# Single substitutions in a nanobody against a Segatella PIN family toxin

The starting design was a 116-residue nanobody (VHH) that could not be placed with confidence on its target, a putative PIN family toxin from a Segatella toxin-antitoxin system. All structures and binding outcomes described here were computed predictions, not measurements.

Target sequence: MVYAVIDTNIFVSALITHNSNASTVRVLESLFLHRIIPLYNDDIIKEYDEVLHRAKFKLSDDQICTVIELVKQNGIDSSRFPYAGEMPDEDDRVFYEVESVN

Starting design: QLQLVESGGGLVQAGGSLRLSCTASGSATIMGWFRQGPGKEREFVALILIGLNLKMYADSVKGRFTISRDNAKNTLYLQMNSLKSEDTAVYYCAASTTARLEFGVWGKGTRVTVSS

A model of the two together, with the target as the first chain:
């Protein structure tokens, strides 16, 4: 189990590609299967929302809403941690050293 | 509230094909297929995350089964090709109204029997 902040461009790439085997699509699968637990805060969610709505990507509101729901429903709001070393359940395995998954 | 009705099960010879349908009475975020063979635990077959059209398959069915959805009819399909005797099971349609991988709504199931 891996905890990470997901770079916005991973979602852009995964939603634009028609290749179901792309590595960025694999990241979405990993979020869905709880192999990667996304860390987020309000600023991160705002960035996802702003970038994904850029007209050049031609993404539907349904697609964008689903990505944001995927992060929020399966992730952890990191704004509650005063520093990166604290996590909500000490008995769960927490991996603090992962910066990005690609 | 949200209800799922499966259809399309039946008896088919090994190597044959069958298409299952599941009609939903309302909106879902995730829909999928599970199956339970005789004396076995229920197992995942395939799912679709509807907003993203993200499809996932159990390894045992990859390349043989295809999940798809008709948005206008609110109907989920499972196209099953190259059927094997080990595909014999009751197939269940399942849904979640959130993006969490937790299926809270289940159909009654449709039986698929693959004869050798």
């Amino acid at each position: 189990m891996v905890y990470a902040v997901i770079d916005t461009n991973i979602f852009v790439s995964a939603l634009i590609t028609h290749n179901s085997n792309a590595s960025t699509v694999r990241v979405l699968e990993s979020l869905f299967l709880h192999r990667i637990i996304p860390l987020y805060n309000d600023d991160i969610i705002k960035e996802y929302d702003e970038v994904l709505h850029r007209a050049k990507f031609k993404l539907s509101d349904d697609q964008i809403c689903t990505v944001i729901e995927l992060v929020k429903q399966n992730g952890i709001d990191s704004s509650r941690f005063p520093y990166a070393g604290e996590m909500p359940d000490e008995d769960d395995r927490v991996f603090y050293e992962v910066e990005s998954v690609n | 509230q949200l209800q799922l009705v499966e259809s399309g099960g039946g008896l088919v010879q090994a190597g044959g094909s069958l298409r299952l349908s599941c009609t939903a009475s309302g909106s879902a975020t995730i829909m999928g297929w599970f199956r339970q063979g005789p004396g076995k635990e229920r197992e995942f077959v395939a799912l679709i995350l509807i907003g993203l059209n993200l499809k996932m398959y159990a390894d045992s069915v990859k390349g043989r089964f295809t999940i798809s959805r008709d948005n206008a009819k609110n109907t989920l399909y499972l196209q099953m090709n190259s059927l094997k005797s080990e595909d014999t099971a009751v197939y269940y349609c399942a849904a979640s109204t959130t993006a969490r991988l937790e299926f809270g709504v289940w159909g009654k199931g449709t039986r698929v029997t693959v004869s050798s």

Residues are numbered sequentially along each chain, not by an antibody scheme. Each design made one substitution in the reference, the best nanobody up to that point.

Design 1. L54K put a charged side chain in the nanobody's second binding loop, CDR2, where the leucine had no assignable contacts. Predicted affinity fell relative to the starting design. The pose remained uncertain, so the loss had no clear structural explanation.

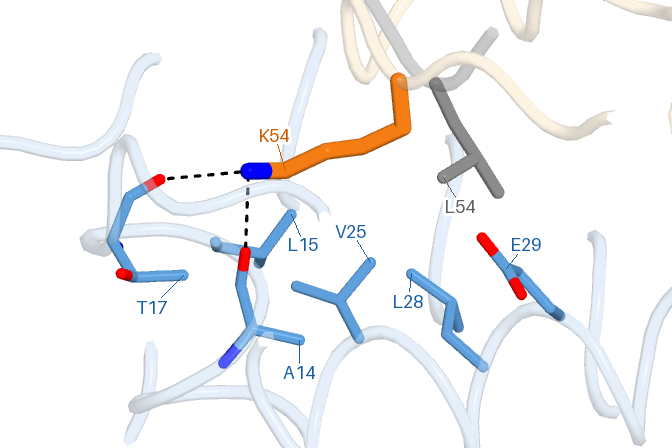
L54K is shown near target L15, V25, L28 and E29, with the old side chain gray, the new one orange and target residues blue. Each close-up shows one of several predicted models, with close polar atoms joined by dashes; the text counts only contacts that most of the models share.

Design 2. M56Y exchanged a flexible methionine at the far edge of CDR2, also without defined partners, for an aromatic ring. Predicted binding was about the same, and the starting design remained the reference. The tyrosine did not settle the nanobody on any site.

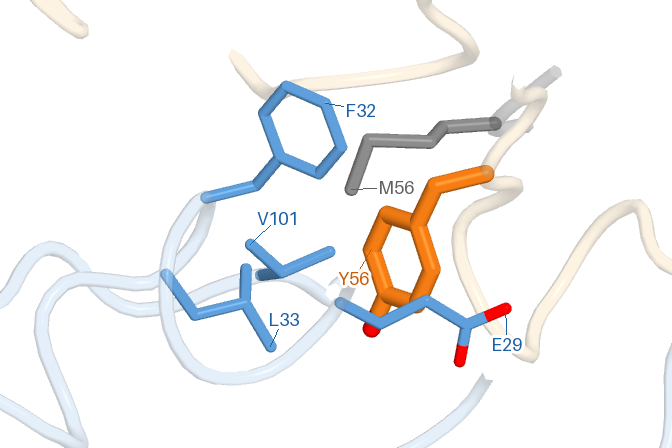
M56Y is shown with target E29, F32, L33 and V101.

Design 3. R100Y removed a positive charge from the third binding loop, CDR3, where the arginine's contacts were unknown. The result was a predicted loss. Neither version could be placed reliably, which left the cause open.

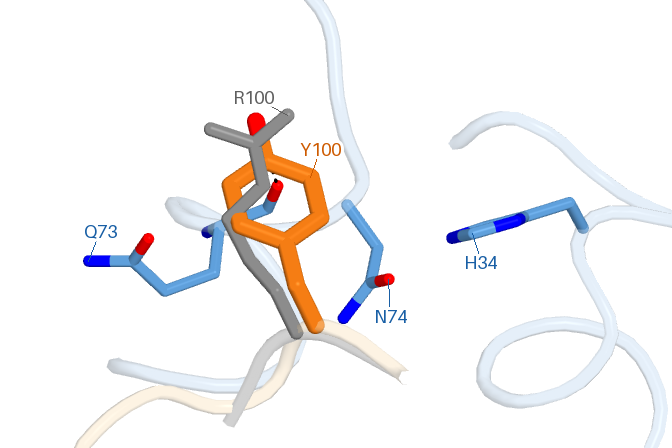
R100Y is shown with target H34, Q73 and N74.

Design 4. L52H replaced a CDR2 leucine, as yet without known contacts, with a more polar ring. This design was inferior by the score. Its placement was again uncertain, so a preference for a nonpolar side chain here was only a possibility.

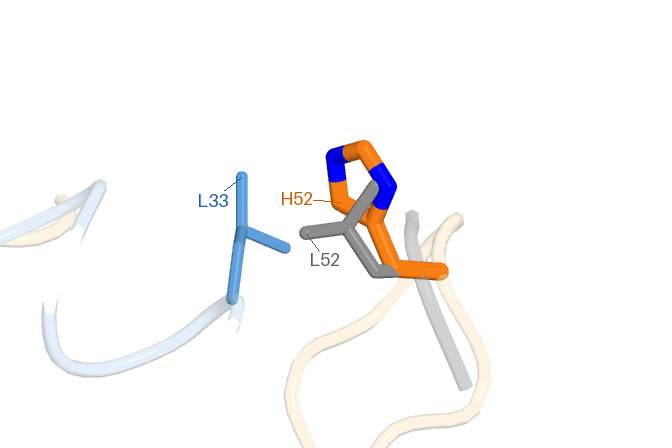
L52H is shown near target L33, with the old binder laid onto the new pose.

Design 5. G51A added a methyl group to a CDR2 glycine that had no established partner. The substitution was predicted to strengthen binding, and this design became the reference. The nanobody now had a well-defined pose, with A51 against target T66 and its neighbor L52 on the same helical surface. Alanine restricts the backbone more than glycine does, so it may have steadied the loop as well as adding a small contact.

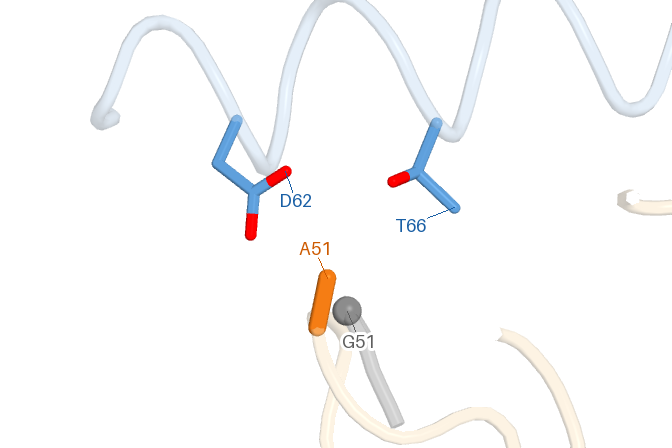
G51A is shown with target D62 and T66.

Design 6. L52W enlarged the leucine that lay against target L15, Q63, T66 and V67. The substitution was expected to hurt binding and was not kept. The tryptophan retained those partners, reached target F11, L28 and L70, and hydrogen-bonded to the backbone of Q63. However, nanobody A51 lost its contact with T66, and nanobody R100 lost its hydrogen bond to the backbone of target Q73. The large ring probably gained its contacts at the expense of the fit elsewhere.

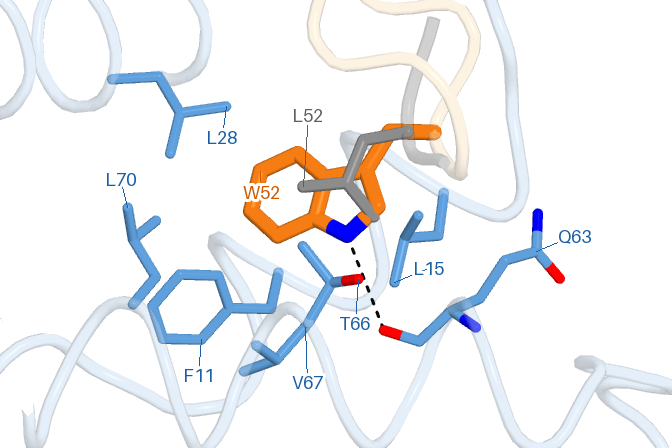
L52W is shown with target F11, L15, L28, Q63, T66, V67 and L70.

Design 7. L52F placed a purely hydrocarbon ring at the same position, where leucine met target L15, Q63, T66 and V67. Predicted affinity fell sharply, and the nanobody no longer had a reliable pose. Histidine, tryptophan and phenylalanine had all fared worse than leucine, suggesting that this site suited a branched aliphatic chain better than a flat ring. Size alone did not explain the pattern, since the larger tryptophan cost less.

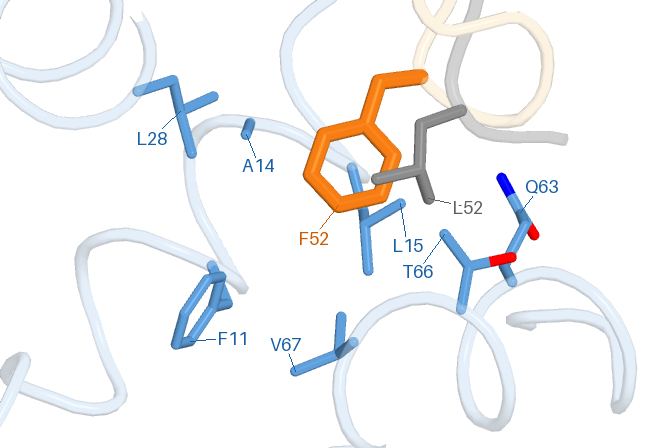
L52F is shown with target F11, A14, L15, L28, Q63, T66 and V67.

Design 8. A99L lengthened a CDR3 alanine that touched target E69 and made backbone hydrogen bonds to Q73 and N74. It gave a predicted gain and was carried forward with G51A. The leucine contacted target T66, E69 and L70, while nanobody L52 reached target L28 and nanobody L54 reached target E29. The backbone hydrogen bonds at position 99 disappeared, as did the bond and packing between nanobody R100 and Q73. Burying more nonpolar surface along the helix apparently outweighed these losses.

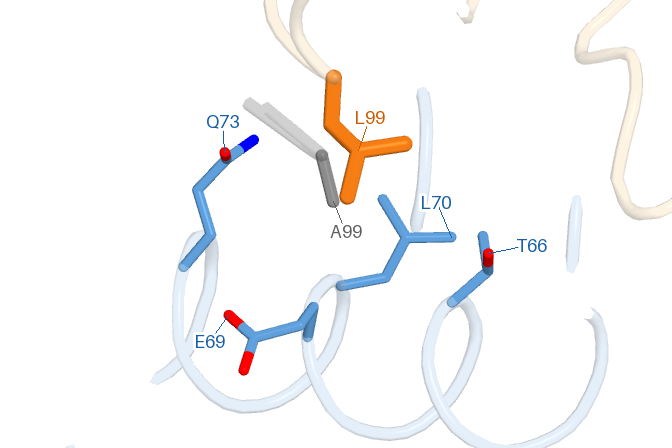
A99L is shown with target T66, E69, L70 and Q73.

Design 9. L47Y altered the strand leading into CDR2, where the leucine only grazed target F32. Predicted affinity was essentially unchanged, and the reference kept its leucine. The tyrosine made fuller contact with F32, but nanobody M56 lost its own contact there. One interaction seemed to have been traded for another.

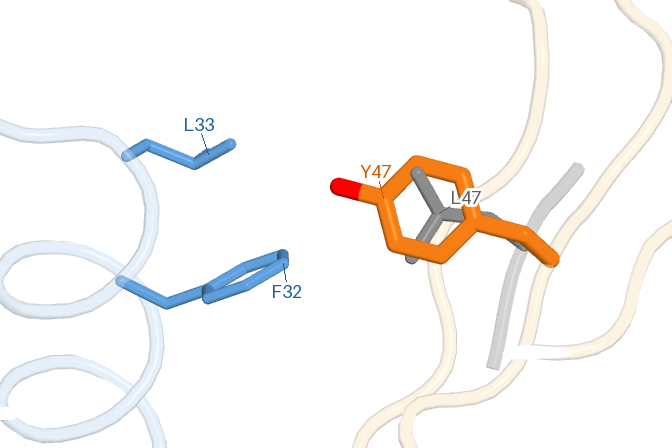
L47Y is shown with target F32 and L33.

Design 10. L101W put a broad indole ring in place of a CDR3 leucine that rested on target F32. Predicted affinity rose, and W101 joined the reference. The tryptophan covered both F32 and L33. The hydrogen bonds from the nanobody's L99 backbone to target Q73 and N74 appeared, and the one from R100 to the Q73 backbone returned. In CDR2, L52 lost target L28 and L54 lost target F32. The wider hydrophobic contact may have seated CDR3 in a way that accommodated both the leucine at 99 and the hydrogen bonds.

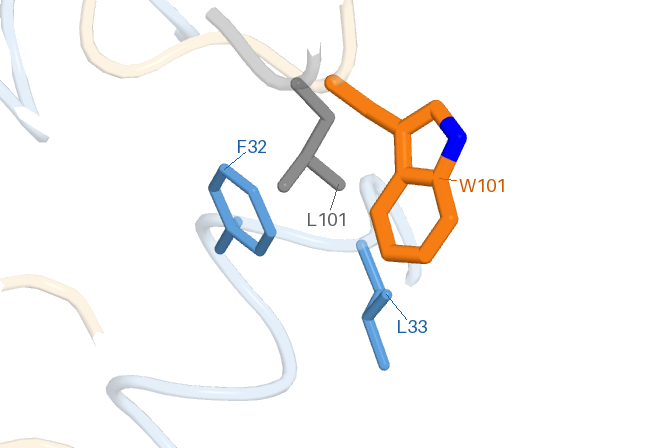
L101W is shown with target F32 and L33.

Design 11. L49I moved the branch point of a CDR2 side chain that lay against target F32. The design was superior by the score and became the reference. The isoleucine touched the same residue, so the contacts did not explain the gain. Branching closer to the backbone might have improved the local fit or limited side-chain motion.

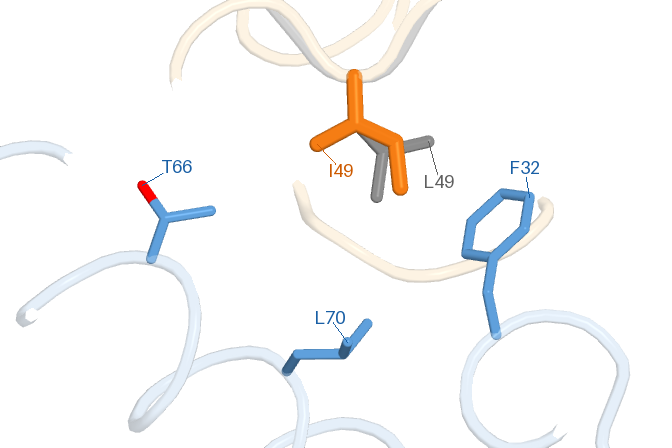
L49I is shown with target F32, T66 and L70.

Design 12. L99K introduced a positive charge where leucine contacted target T66, E69 and L70 and bonded through its backbone to Q73 and N74. A large predicted loss followed, and the nanobody could no longer be placed with confidence. Although lysine could in principle pair with E69, the position appeared to depend on nonpolar packing. That reading also fitted the advantage of leucine over alanine, and partly burying a charged group is generally costly.

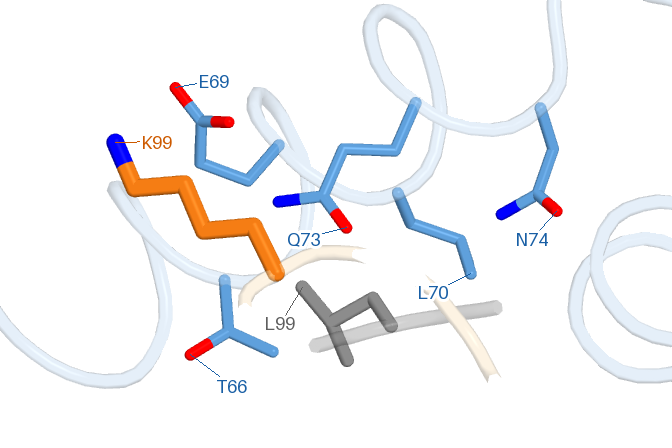
L99K is shown with target T66, E69, L70, Q73 and N74, with the variant laid onto the earlier design's pose.

Design 13. W101I exchanged the ring spanning target F32 and L33 for a smaller aliphatic side chain. The substitution was predicted to weaken binding. The isoleucine reached only F32, a partner that nanobody I30 lost and nanobody L54 regained. Both leucine and isoleucine had thus fallen short of tryptophan at position 101, plausibly because neither extended to L33.

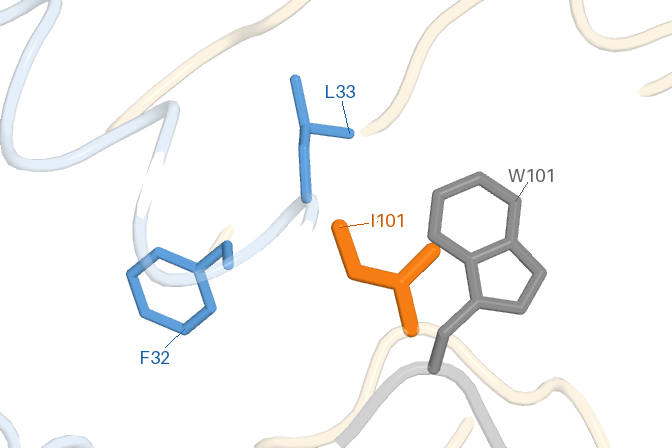
W101I is shown with target F32 and L33.

Design 14. R100W replaced the CDR3 arginine that lay along target Q73 and hydrogen-bonded to its backbone. The design was inferior to the reference by the score. The tryptophan touched target H34 and Q73 but lacked that bond. Nanobody L99 also lost its backbone bond to target N74, and nanobody W101 lost target L33. A bulky ring here probably disturbed both neighbors, which would be consistent with the earlier loss from tyrosine.

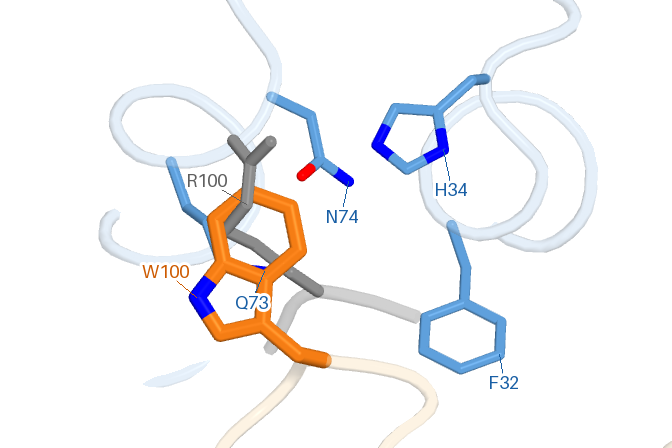
R100W is shown with target F32, H34, Q73 and N74.

Design 15. L54I swapped the CDR2 leucine touching target L28 for its isomer. There was no appreciable change in predicted binding, and the reference stood. The isoleucine kept the L28 contact. Taken with the loss from lysine in the starting design, this suggested that nonpolar character mattered more here than exact shape.

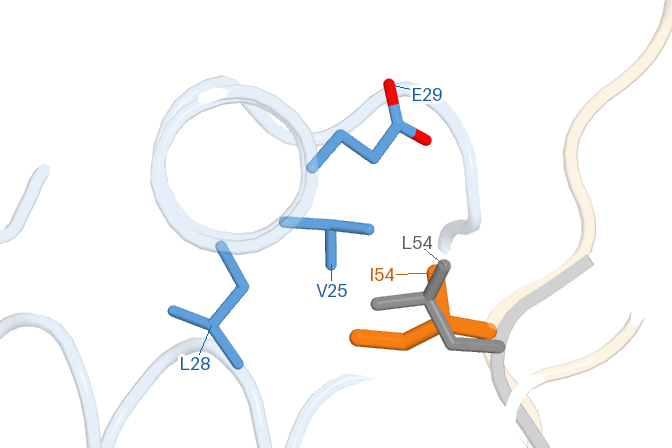
L54I is shown with target V25, L28 and E29.

Design 16. L47Y was made again, now in a reference that carried W101 and I49 and in which L47 sat against target F32. This time predicted affinity fell steeply. The tyrosine contacted F32, but nanobody M56 lost both F32 and target E29. The nanobody may have become too closely fitted around F32 to accept a ring without displacing M56. The neutral result in design 9 had therefore depended on the surrounding residues.

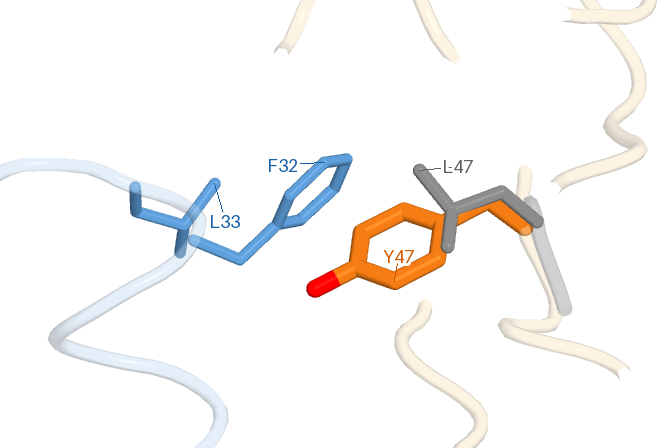
L47Y is shown beside target F32 and L33.

Design 17. I30Y introduced an aromatic side chain into the first binding loop, CDR1, where isoleucine touched target F32. The design was about level with the reference by the score and was not adopted. The tyrosine also lay against F32, with no contacts lost elsewhere. There was apparently more room at this position than at 47, but no benefit from filling it.

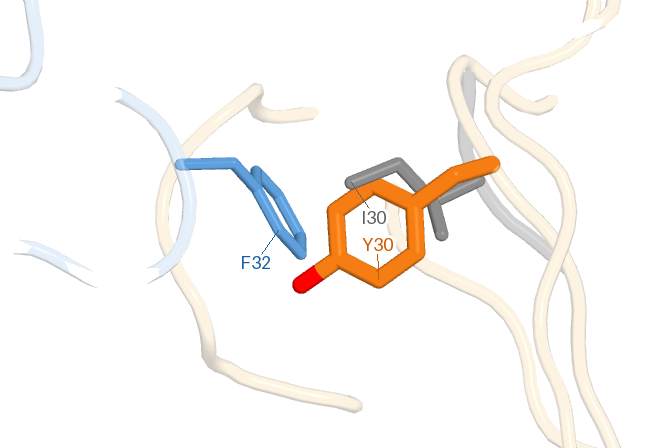
I30Y is shown with target F32.

Design 18. A51G restored the original glycine, removing a methyl group that by now contacted target D62 and T66. Predicted affinity held about steady, and the reference retained alanine. The glycine made only glancing contact with target D62, Q63 and T66. The alanine that had helped in design 5 seemed to matter less now, perhaps because the later substitutions held the pose without it.

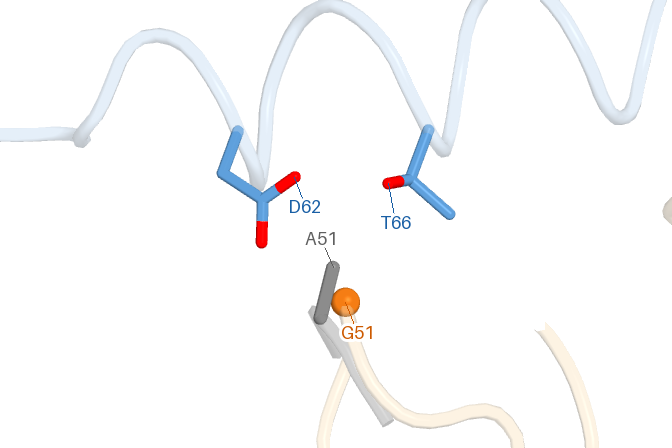
A51G is shown with target D62 and T66.

Design 19. R100L put an uncharged aliphatic residue in place of the arginine that touched target Q73 and bonded to its backbone. Neither a gain nor a loss was predicted, and the arginine stayed. The leucine kept the Q73 contact without the hydrogen bond. The charge and that bond thus appeared dispensable, making ring bulk or shape the likelier cause of the losses with tyrosine and tryptophan.

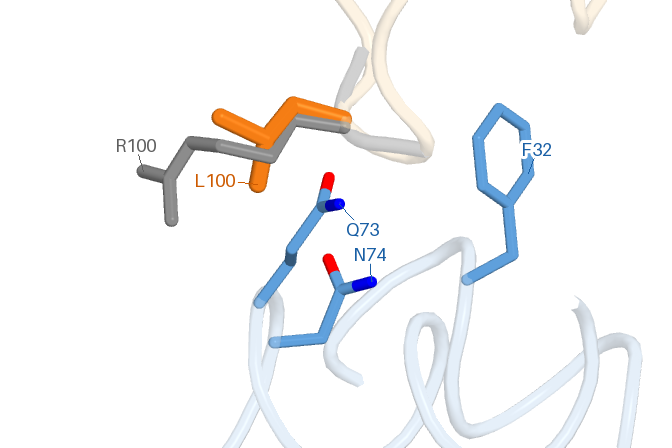
R100L is shown with target F32, Q73 and N74.

The best of the series was design 11, which carried L49I, G51A, A99L and L101W. It was far superior to the starting design by the score, and its interface was predicted with confidence.

Final design: QLQLVESGGGLVQAGGSLRLSCTASGSATIMGWFRQGPGKEREFVALIIIALNLKMYADSVKGRFTISRDNAKNTLYLQMNSLKSEDTAVYYCAASTTLRWEFGVWGKGTRVTVSS

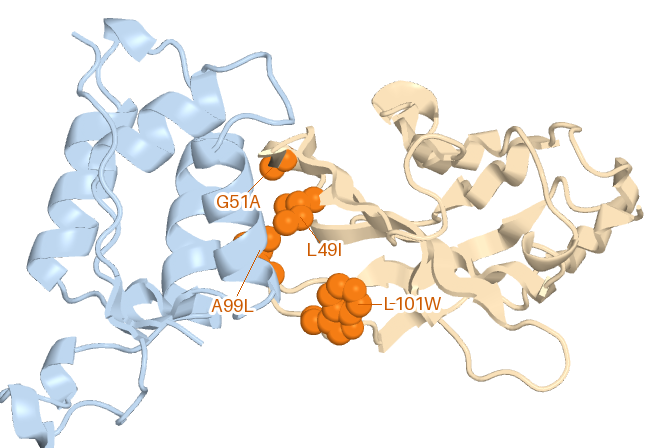
The whole final complex is shown with the target pale blue, the nanobody pale orange and the side chains that differ from the start as orange spheres.

Overall, the predictions favored a largely nonpolar binder surface set against the target's helices. Target F32 was a focal point, surrounded by nanobody I30, L47, I49, M56 and W101. The preferred residues there were a tryptophan at 101, broad enough to reach target L33 as well, and an isoleucine at 49. Along the target helix from D62 to N74, the predictions favored leucines at nanobody positions 52 and 99, with the backbone of 99 bonded to Q73 and N74. Alanine at 51 helped while the pose was uncertain but was optional later. Nanobody position 54 accepted leucine or isoleucine, 30 accepted isoleucine or tyrosine, and 100 accepted arginine or leucine.

The predictions disfavored rings at nanobody positions 52 and 100, smaller aliphatic residues at 101, and tyrosine at 47 once W101 and I49 were present. They also disfavored lysine at 99 and, in the starting design, at 54. Added bulk was expected to help where it covered more hydrophobic target surface, as at 99 and 101, but extra contacts alone did not ensure a predicted gain when neighboring residues lost theirs.